Mutating an antibody Fv against a bacterial rhodanese domain-containing protein

The antibody covered a mostly helical patch on a bacterial rhodanese domain-containing protein. This surface combined an exposed phenylalanine, tryptophan and leucine with acidic and polar side chains and a short adjoining loop. All structures and effects on binding described here were computed, and none was measured.

Target sequence: MIAKAKAAIKTVSAADVKAAIDNKEKAVILDVRDAGEYSAGHLPGAVNVSRGTLEFNIWSKVADQNAKIYVYCKTAGRSALATKTLNDLGYKNAVLMDAQFEDWIKANYPVER

Starting Fv: VH: EVQLQESGPSLVKPSQTLSLTCSVTGDAKKVPLVSWIRKFPGNKLEYMGYILRSGTTRYHPSLKSRISITRDTSKNQHYLQLSSVTTEDTATYYCANGPFDYWGEGTLVTVSA VL: DIVLTQSPATLSVTPGDSVSLSCRASQSVSNELHWYQQKSHESPRLLIKYASQRVSGIPSRFSGSGSGTDFTLSINSVETEDFGMYFCQQLFSSPLTFGGGTKLEIK

Predicted complex (target, then binder):
């Protein structure tokens, strides 16, 4: 399932997302981890919608279905499934950050609380 | 503007399969997810499950062995089947969109010998 | 499953009264709670989304508050059209669940 999802979606690296943040690209950073994980630290400007109820809650957080969305989770595999769900819901510019959250930390990239 | 409308038989015998249709009219592309909800006598509401335009489904665990949700994207119709019904399945059945801001009128299904 | 307990079960009021309806969750649902009104022979009508965001077209006498486990729907100066059932719904965890409802009726 994860391999199929990754083949069906667009992906970028953590460095690409870091550059997008630094360049103030008009995009949504979407954290699909649980709320506790998000509160403990997240990418700058990220909004949180748990992957378990993503299909019910995304509308309020990202009303524009044409928005560029960078999706991340604890693991890249879970982010791939979430990204596929968003594409199926009509968010066709949703792309996977193909990295674990831990990789962001190890790169010493900025973190918000 | 979006409208949802339930249709199907109002009376079903025990042990048979309850079959309902949800038709989506108006801007149907704004409804990539259709949910089924039922209200029992006594005002108890139960979320039954959903189908995405892609065909992906998720069902309430208590119904998983008896429920099937399907769709015909060319007709913008979504189908609920609930097998092996008992009188405890007597309820008003609704369909709704992902954000729950559009609901059908509901259809009462009575299960009686 | 997250249980939502609504209280009181029935609330009898005179038009013009201000009322508060309670919804308590068995565990935190953050702000992912909706409020619905349902009148006899009608489908549910979404009033408040995400605890406090009034839906477009809903009168300003309706407001929602709370987070975590304790939520309140307030109706300031009840009108005759407001009588009916009120339900809360959590969208925090699957399966999605509803409260048992509060019946708002004329005294």
């Amino acid at each position: 399932m994860i391999a199929k999802a990754k083949a069906a979606i667009k992906t970028v690296s953590a460095a690409d997302v870091k550059a997008a943040i630094d360049n103030k690209e008009k995009a949504v950073i979407l954290d699909v981890r649980d709320a506790g994980e998000y509160s403990a630290g997240h990418l700058p400007g990220a909004v949180n919608v748990s992957r378990g109820t993503l299909e019910f809650n995304i509308w309020s957080k990202v009303a524009d279905q044409n928005a560029k969305i960078y999706v991340y989770c604890k693991t890249a595999g879970r982010s791939a499934l979430a990204t596929k769900t968003l594409n199926d819901l009509g968010y066709k510019n949703a792309v996977l950050m193909d990295a674990q959250f831990e990789d962001w930390i190890k790169a010493n990239y900025p973190v918000e609380r | 503007e979006v409208q949802l409308q339930e249709s199907g038989p109002s009376l079903v015998k025990p042990s048979q399969t309850l079959s309902l249709t949800c038709s989506v009219t108006g801007d149907a592309k704004k409804v990539p997810l259709v949910s089924w909800i039922r209200k029992f006598p006594g005002n108890k509401l139960e979320y039954m499950g959903y189908i995405l335009r892609s065909g992906t489904t998720r069902y309430h665990p208590s119904l998983k062995s008896r429920i099937s949700i399907t769709r015909d994207t060319s007709k913008n119709q979504h189908y609920l089947q609930l097998s092996s019904v008992t009188t405890e399945d007597t309820a008003t059945y609704y369909c709704a969109n992902g954000p729950f801001d559009y609901w059908g009128e509901g259809t009462l299904v009575t299960v009686s010998a | 499953d997250i249980v939502l307990t609504q209280s009181p079960a029935t609330l009898s009021v005179t038009p013009g009264d201000s009322v508060s309806l309670s919804c308590r969750a068995s565990q935190s649902v953050s702000n992912e709670l909706h409020w619905y009104q349902q009148k006899s022979h009608e489908s549910p009508r979404l009033l408040i989304k995400y605890a406090s965001q009034r839906v477009s077209g809903i009168p300003s006498r309706f407001s929602g508050s709370g987070s975590g486990t304790d939520f309140t729907l307030s109706i300031n100066s009840v009108e005759t059209e407001d009588f009916g059932m009120y339900f809360c719904q959590q969208l925090f965890s699957s399966p999605l669940t509803f409260g048992g409802g509060t019946k708002l009726e004329i005294k």

Residues are numbered sequentially along each chain, without an antibody numbering scheme. Antibody residues are labeled heavy-chain or light-chain, and all others belong to the target.

At the start, target F56 lay among heavy-chain L33, Y47, Y50 and F100 and light-chain L91 and L96. Heavy-chain Y50 and R58 engaged target E55, while light-chain E32 and Y50 hydrogen-bonded to N57. Other heavy-chain residues reached W59, D88 and L89. Each round was compared with the working design, initially this Fv.

Round 1. Heavy-chain F100->Y ranked far worse. The phenylalanine, in CDR-H3, had rested against target F56, and the variant could not be placed reliably on the target. Tyrosine adds only a hydroxyl, so a plausible inference is that this nonpolar spot had neither room nor a hydrogen-bond partner for it.

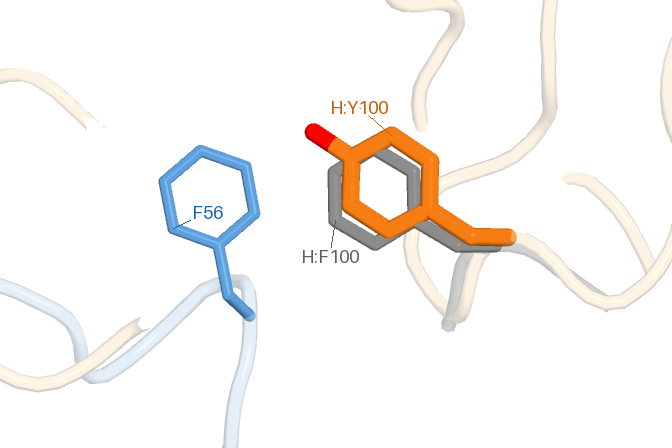
Heavy-chain F100->Y overlaid on the earlier pose near target F56, with the old side chain gray, the new one orange and the target blue. Throughout, dashed lines are the polar contacts of just the one model drawn; the text counts only contacts that most of the models share.

Round 2. Heavy-chain P99->Q gave a better predicted binder and became the working design. Both residues lay against target W59. Nearby, light-chain E32 gained packing against N57, light-chain Y50 moved its hydrogen bond from N57 to the F56 backbone, and heavy-chain P32 lost touch with W59. The flexible glutamine may have let CDR-H3 settle differently, though these exchanges do not clearly explain the gain.

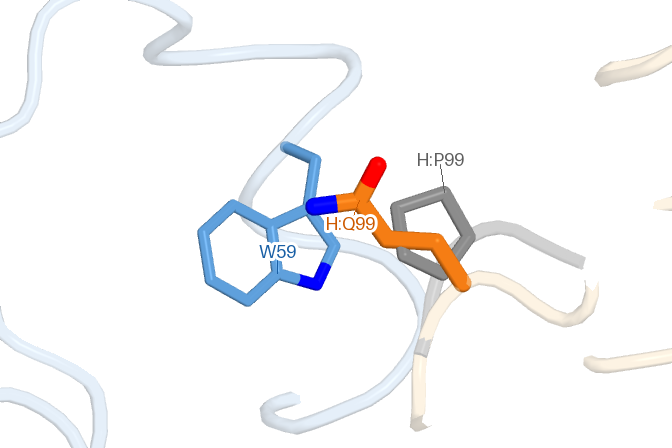
Heavy-chain P99->Q beside target W59.

Round 3. With heavy-chain Y50->V, the modelled interface deteriorated sharply. This CDR-H2 tyrosine had donated a hydrogen bond to target E55 while its ring lay against E55 and F56. No dependable binding arrangement emerged for the variant. Valine is short and has no hydroxyl, so it probably could do neither job.

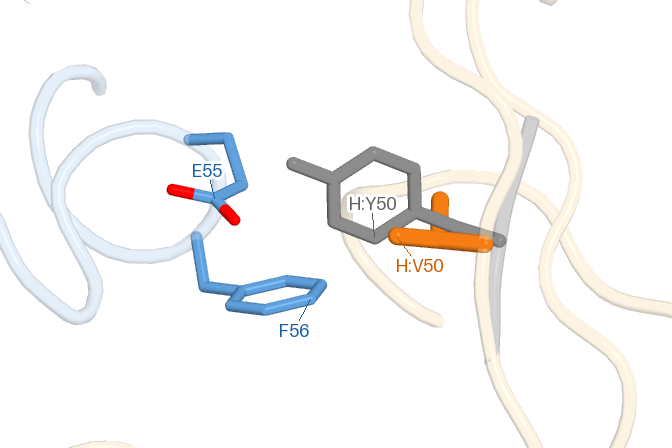
Heavy-chain Y50->V overlaid on the earlier pose near target E55 and F56.

Round 4. The predicted effect of heavy-chain Q99->I was negative, and glutamine stayed. Isoleucine still met target W59, but heavy-chain P32 and L33 both lost L89, and the latter also lost F56. Its bulk near the backbone may have shifted the neighboring loop. A more hydrophobic residue beside a tryptophan was no automatic gain.

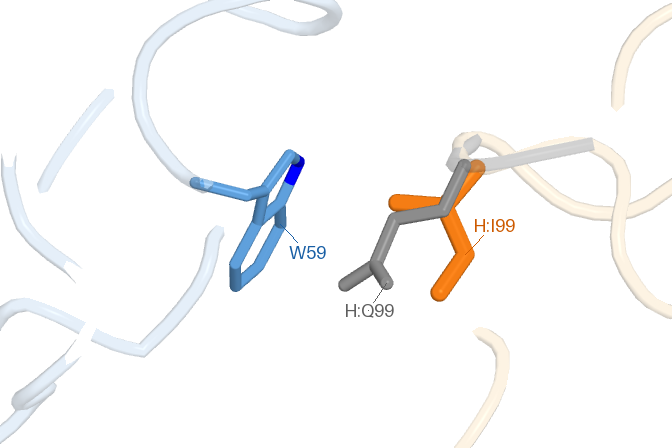
Heavy-chain Q99->I beside target W59.

Round 5. Light-chain L91->R and L96->Y together made a much poorer predicted binder. Both CDR-L3 leucines had flanked target F56, and the backbone of the first had hydrogen-bonded to T53 and N57. The variant's position on the target was uncertain. A charge or a larger ring could each have disrupted this pocket, and the round did not separate them.

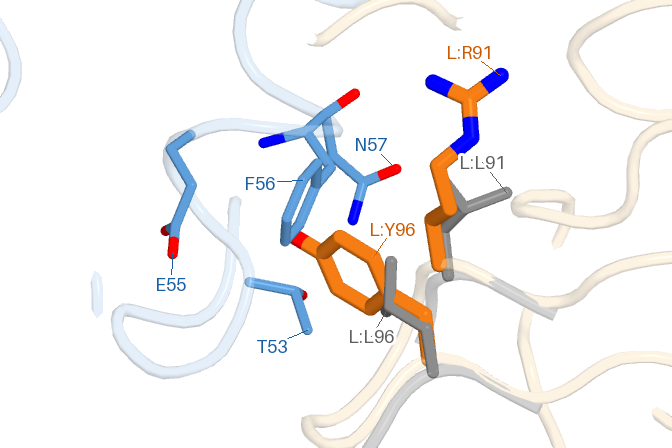
Light-chain L91->R and L96->Y overlaid on the earlier pose near target T53, E55, F56 and N57.

Round 6. Light-chain L91->T with S94->F improved the modelled interface, and both were carried forward. Threonine preserved the backbone bonds to target T53 and N57 and the contact with F56, and added a side-chain hydrogen bond to N57. Phenylalanine gave up serine's bond to the G52 backbone to lie against F56. Light-chain Y50 also regained its bond to N57, while heavy-chain L33 lost F56. Each new side chain seemed suited to its neighbor, polar with amide and ring with ring, but neither can be credited alone.

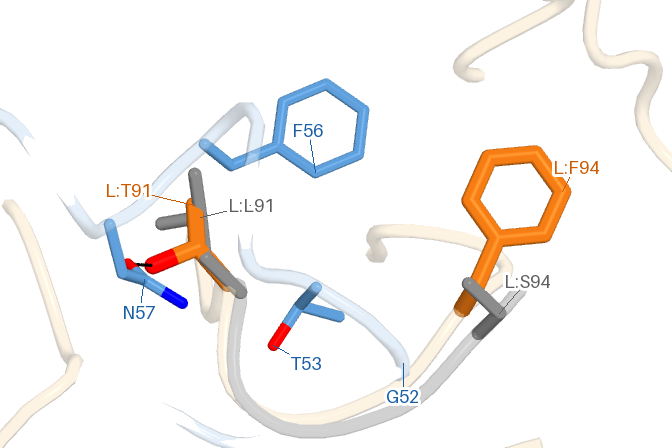
Light-chain L91->T and S94->F among target G52, T53, F56 and N57.

Round 7. Heavy-chain G98->D combined with light-chain Y50->L ranked worse. The aspartate only grazed target E55 and W59, much as glycine had grazed F56 and W59. In CDR-L2, leucine touched S60 and K61 but lacked the tyrosine's hydrogen bonds to N57 and the F56 backbone. Light-chain K49 gained contact with W59. The missing bonds, or an acid placed near E55, could account for the decline.

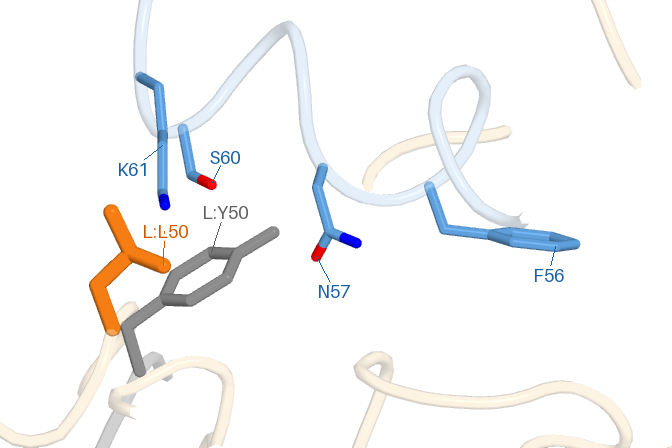
Light-chain Y50->L near target F56, N57, S60 and K61.

Round 8. Heavy-chain R58->K with light-chain F92->Y left the ranking essentially unchanged, and neither was adopted. Lysine reproduced arginine's salt bridge to target E55 and its hydrogen bond to the G52 backbone. Light-chain residue 92 bonded to T53 through its backbone, which tyrosine did equally well. Some light-chain packing against F56 and N57 disappeared, but these conservative changes preserved the polar links.

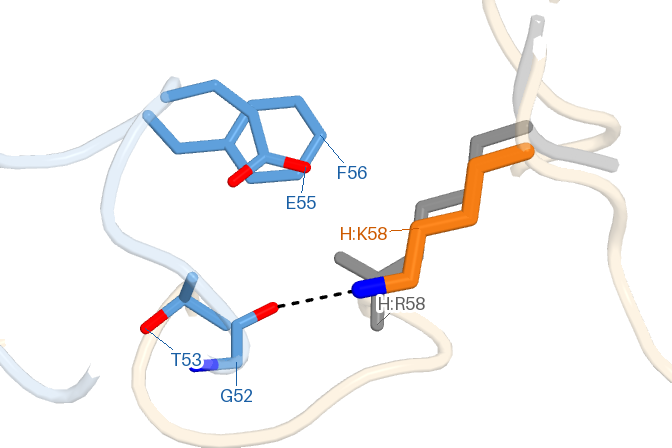
Heavy-chain R58->K near target G52, T53, E55 and F56.

Round 9. After heavy-chain R58->I, the modelled interaction got much weaker. Isoleucine scarcely reached target E55 and offered neither the salt bridge nor the bond to G52. Light-chain F92 also lost its backbone bond to T53, and light-chain F94 came away from F56. Set beside the lysine result, this suggested that the position needed a long, positively charged side chain.

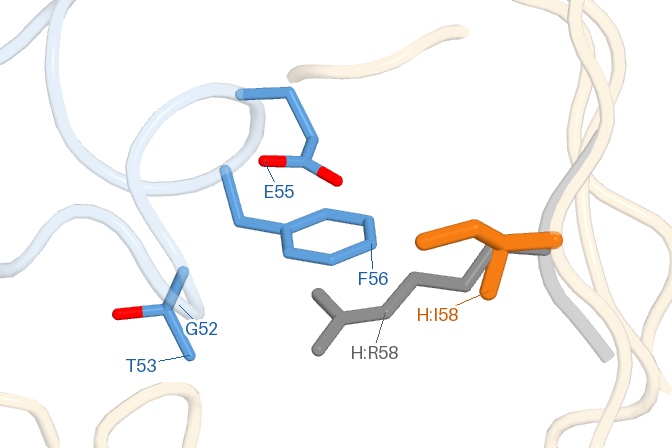
Heavy-chain R58->I near target G52, T53, E55 and F56.

Round 10. Pairing heavy-chain L52->T with light-chain Y50->F produced a poorer predicted binder. The CDR-H2 leucine had only brushed target D88 and L89, and threonine brushed D88 alone. Phenylalanine remained against N57 and S60 but could not form the tyrosine's hydrogen bonds. Heavy-chain S54 also lost its packing against D88. The missing hydroxyl was a likely cause, though it was not isolated here.

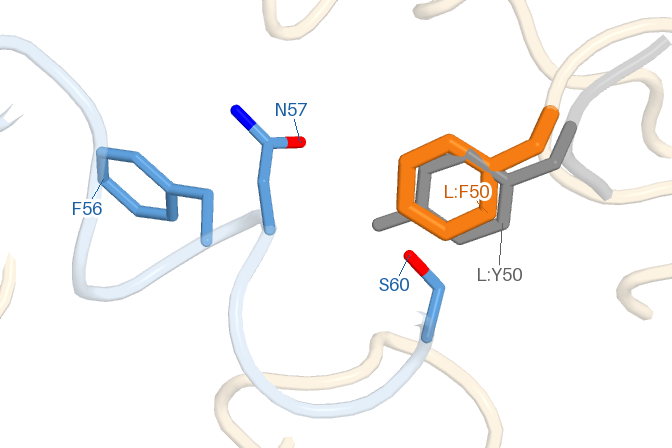
Light-chain Y50->F near target F56, N57 and S60.

Round 11. Heavy-chain Y50->R together with light-chain Y50->W had a strongly negative predicted effect. Arginine formed a salt bridge with target E55 and still touched F56. Tryptophan spread over N57, S60 and K61 and hydrogen-bonded to S60, replacing the bonds to N57 and the F56 backbone. Elsewhere, the bonds from heavy-chain S54 to D88 and light-chain F92 to T53 were lost. Attractive new contacts apparently did not make up for a disturbed fit.

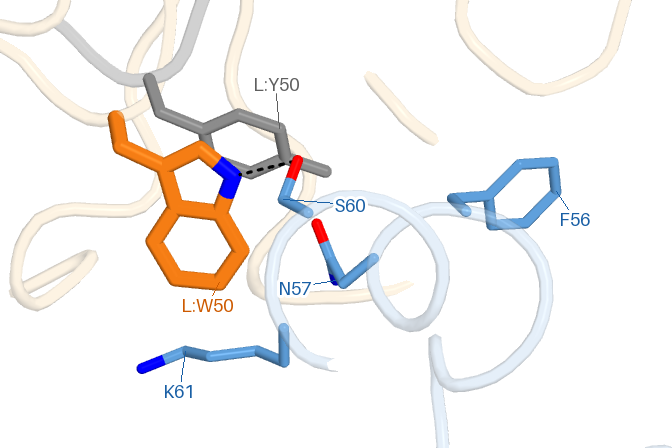
Light-chain Y50->W near target F56, N57, S60 and K61.

Round 12. Heavy-chain P32->N plus light-chain L96->F ranked far below the working design. The CDR-H1 proline had rested on target L89 and the leucine on F56, and the variant yielded no trustworthy complex. Asparagine might have loosened its loop, or phenylalanine might have crowded F56, but their shares could not be told apart.

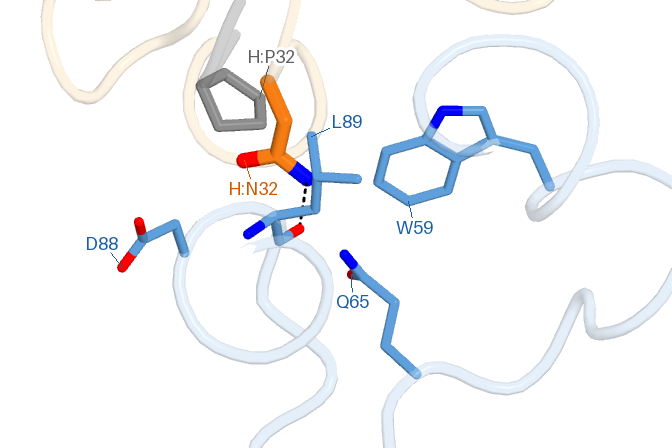
Heavy-chain P32->N near target W59, Q65, D88 and L89.

Round 13. The modelled interface deteriorated with heavy-chain G98->W and light-chain T91->S. Tryptophan reached target W59, Q65, L89 and Y91 and hydrogen-bonded to the E55 backbone, while heavy-chain L52 and light-chain K49 also gained contacts. Serine kept threonine's hydrogen bonds but no longer touched F56, and light-chain E32 lost packing against N57. The large ring may have been awkward to accommodate, or threonine's methyl group may have been missed.

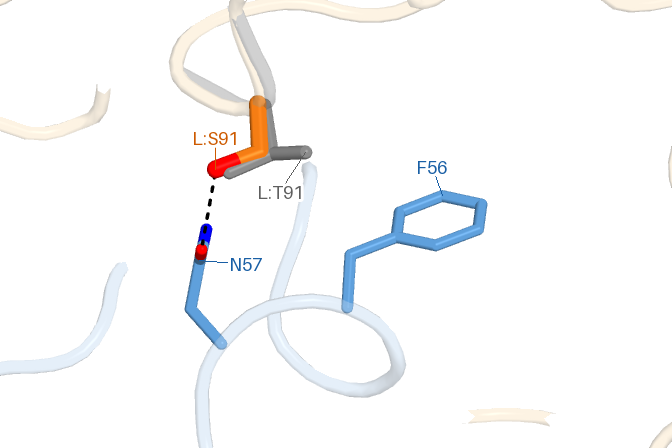
Light-chain T91->S beside target F56 and N57.

Round 14. Heavy-chain G98->A made the modelled interaction stronger and joined the working design. Glycine had hardly reached target W59, whereas alanine's methyl group sat against it. Light-chain E32 lost packing against N57 and light-chain F92 lost its bond to T53, yet the balance was favorable. Alanine probably filled a small gap without adding charge or much bulk, and may have steadied CDR-H3.

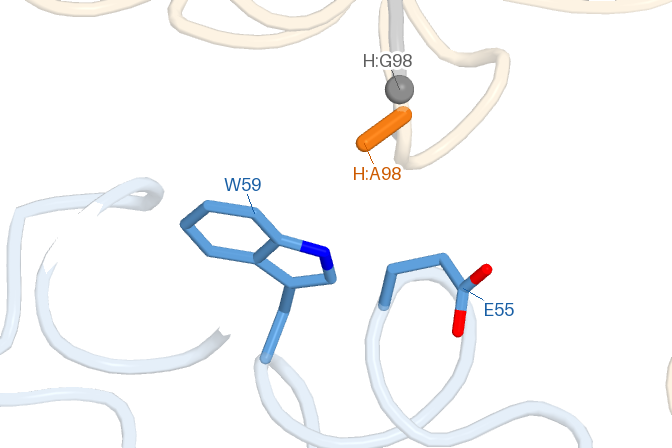
Heavy-chain G98->A near target E55 and W59.

Round 15. Heavy-chain L33->R was a far poorer predicted binder. The CDR-H1 leucine had fitted against target E55 and L89, and the variant had no convincing placement. Although arginine might seem a natural partner for E55, this site probably called for a compact nonpolar side chain.

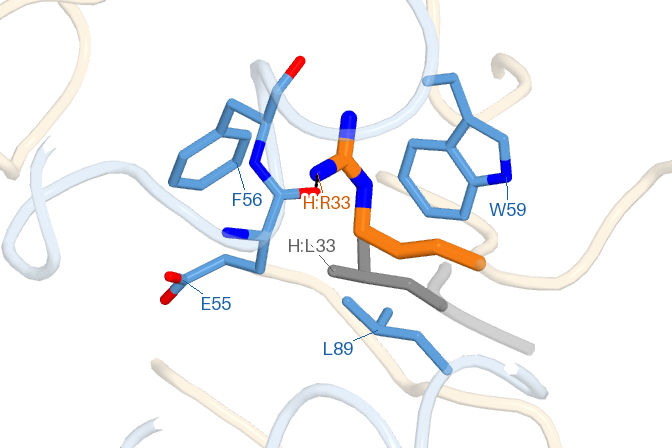
Heavy-chain L33->R near target E55, F56, W59 and L89.

Round 16. For heavy-chain L52->E, the predicted effect was negative. Leucine had made only marginal contact with target D88 and L89. Glutamate lay more closely against L89 but brought its negative charge near D88, and heavy-chain S54 lost its hydrogen bond to that aspartate. Repulsion between the acids was the likely cost.

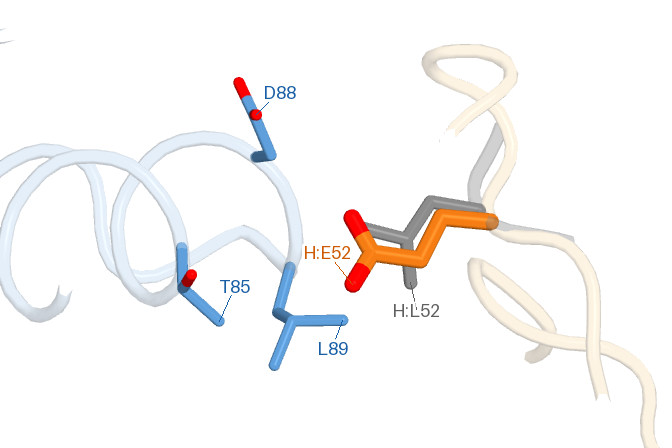
Heavy-chain L52->E near target T85, D88 and L89.

Round 17. Light-chain L96->F ranked much worse. Leucine had sat against target F56, and with phenylalanine the complex could not be modelled with confidence. The ring was probably too large for the pocket. This fitted rounds 5 and 12, which also put an aromatic residue here, so their accompanying mutations could not be judged from those results.

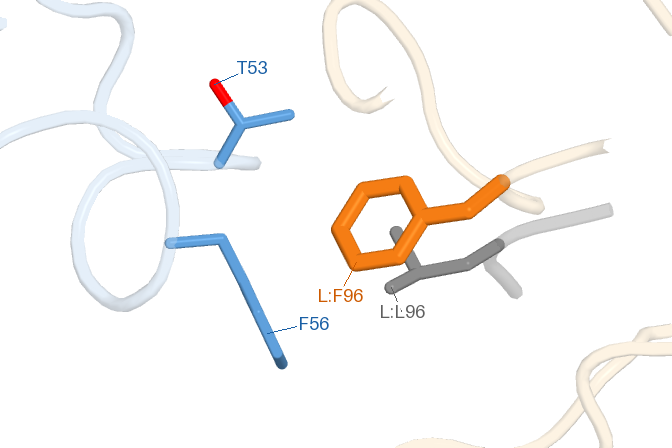
Light-chain L96->F near target T53 and F56.

Round 18. Light-chain Y50->F weakened the modelled interaction. The ring still lay against target N57 and S60, but the hydrogen bond to N57 was gone. Heavy-chain S54 lost packing against D88, and contacts regained by light-chain E32 and F92 did not compensate. This single mutation pointed to the hydroxyl's value, consistent with rounds 7, 10 and 11, where replacing this tyrosine also removed the bond.

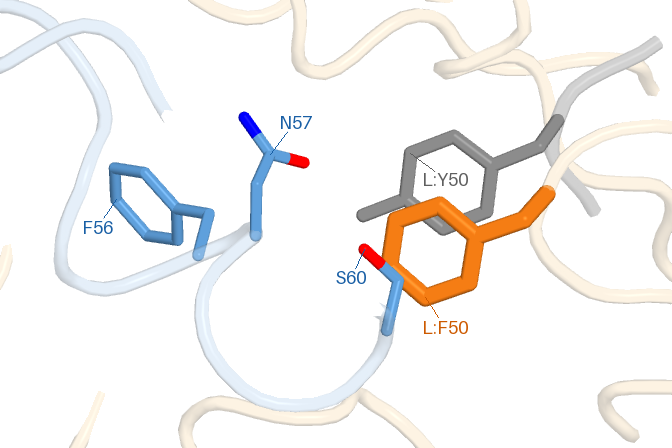
Light-chain Y50->F beside target F56, N57 and S60.

The best design overall came from round 14 and carried heavy-chain G98->A and P99->Q with light-chain L91->T and S94->F. It ranked far better than the starting Fv, and its interface was predicted with confidence.

Final Fv: VH: EVQLQESGPSLVKPSQTLSLTCSVTGDAKKVPLVSWIRKFPGNKLEYMGYILRSGTTRYHPSLKSRISITRDTSKNQHYLQLSSVTTEDTATYYCANAQFDYWGEGTLVTVSA VL: DIVLTQSPATLSVTPGDSVSLSCRASQSVSNELHWYQQKSHESPRLLIKYASQRVSGIPSRFSGSGSGTDFTLSINSVETEDFGMYFCQQTFSFPLTFGGGTKLEIK

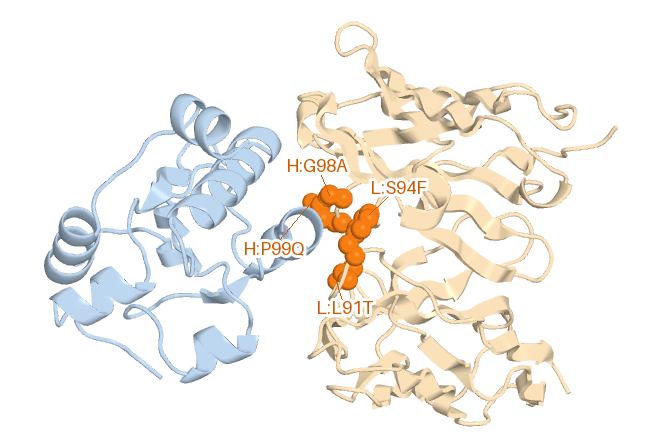
The whole final complex, with the target pale blue, the Fv pale orange and the side chains that differ from the start as orange spheres.

The predictions favored a closely fitted pocket around target F56, lined by heavy-chain Y47, Y50 and F100 and light-chain T91, F94 and L96, although light-chain T91 and F94 were introduced only as a pair. Beside W59, they favored a small alanine at heavy-chain 98 and glutamine at heavy-chain 99. Nonpolar heavy-chain P32 and L33 covered L89.

Around this core, the predictions favored well-placed polar partners. Target E55 was best served by tyrosine at heavy-chain 50 and arginine, or apparently lysine, at heavy-chain 58. N57 took hydrogen bonds from light-chain E32, Y50 and T91, and D88 from heavy-chain S54. The changes to avoid were a hydroxyl on heavy-chain F100, a ring at light-chain 96, arginine at heavy-chain 33, an acid beside D88, and the loss of either tyrosine 50 or of the positive charge facing E55.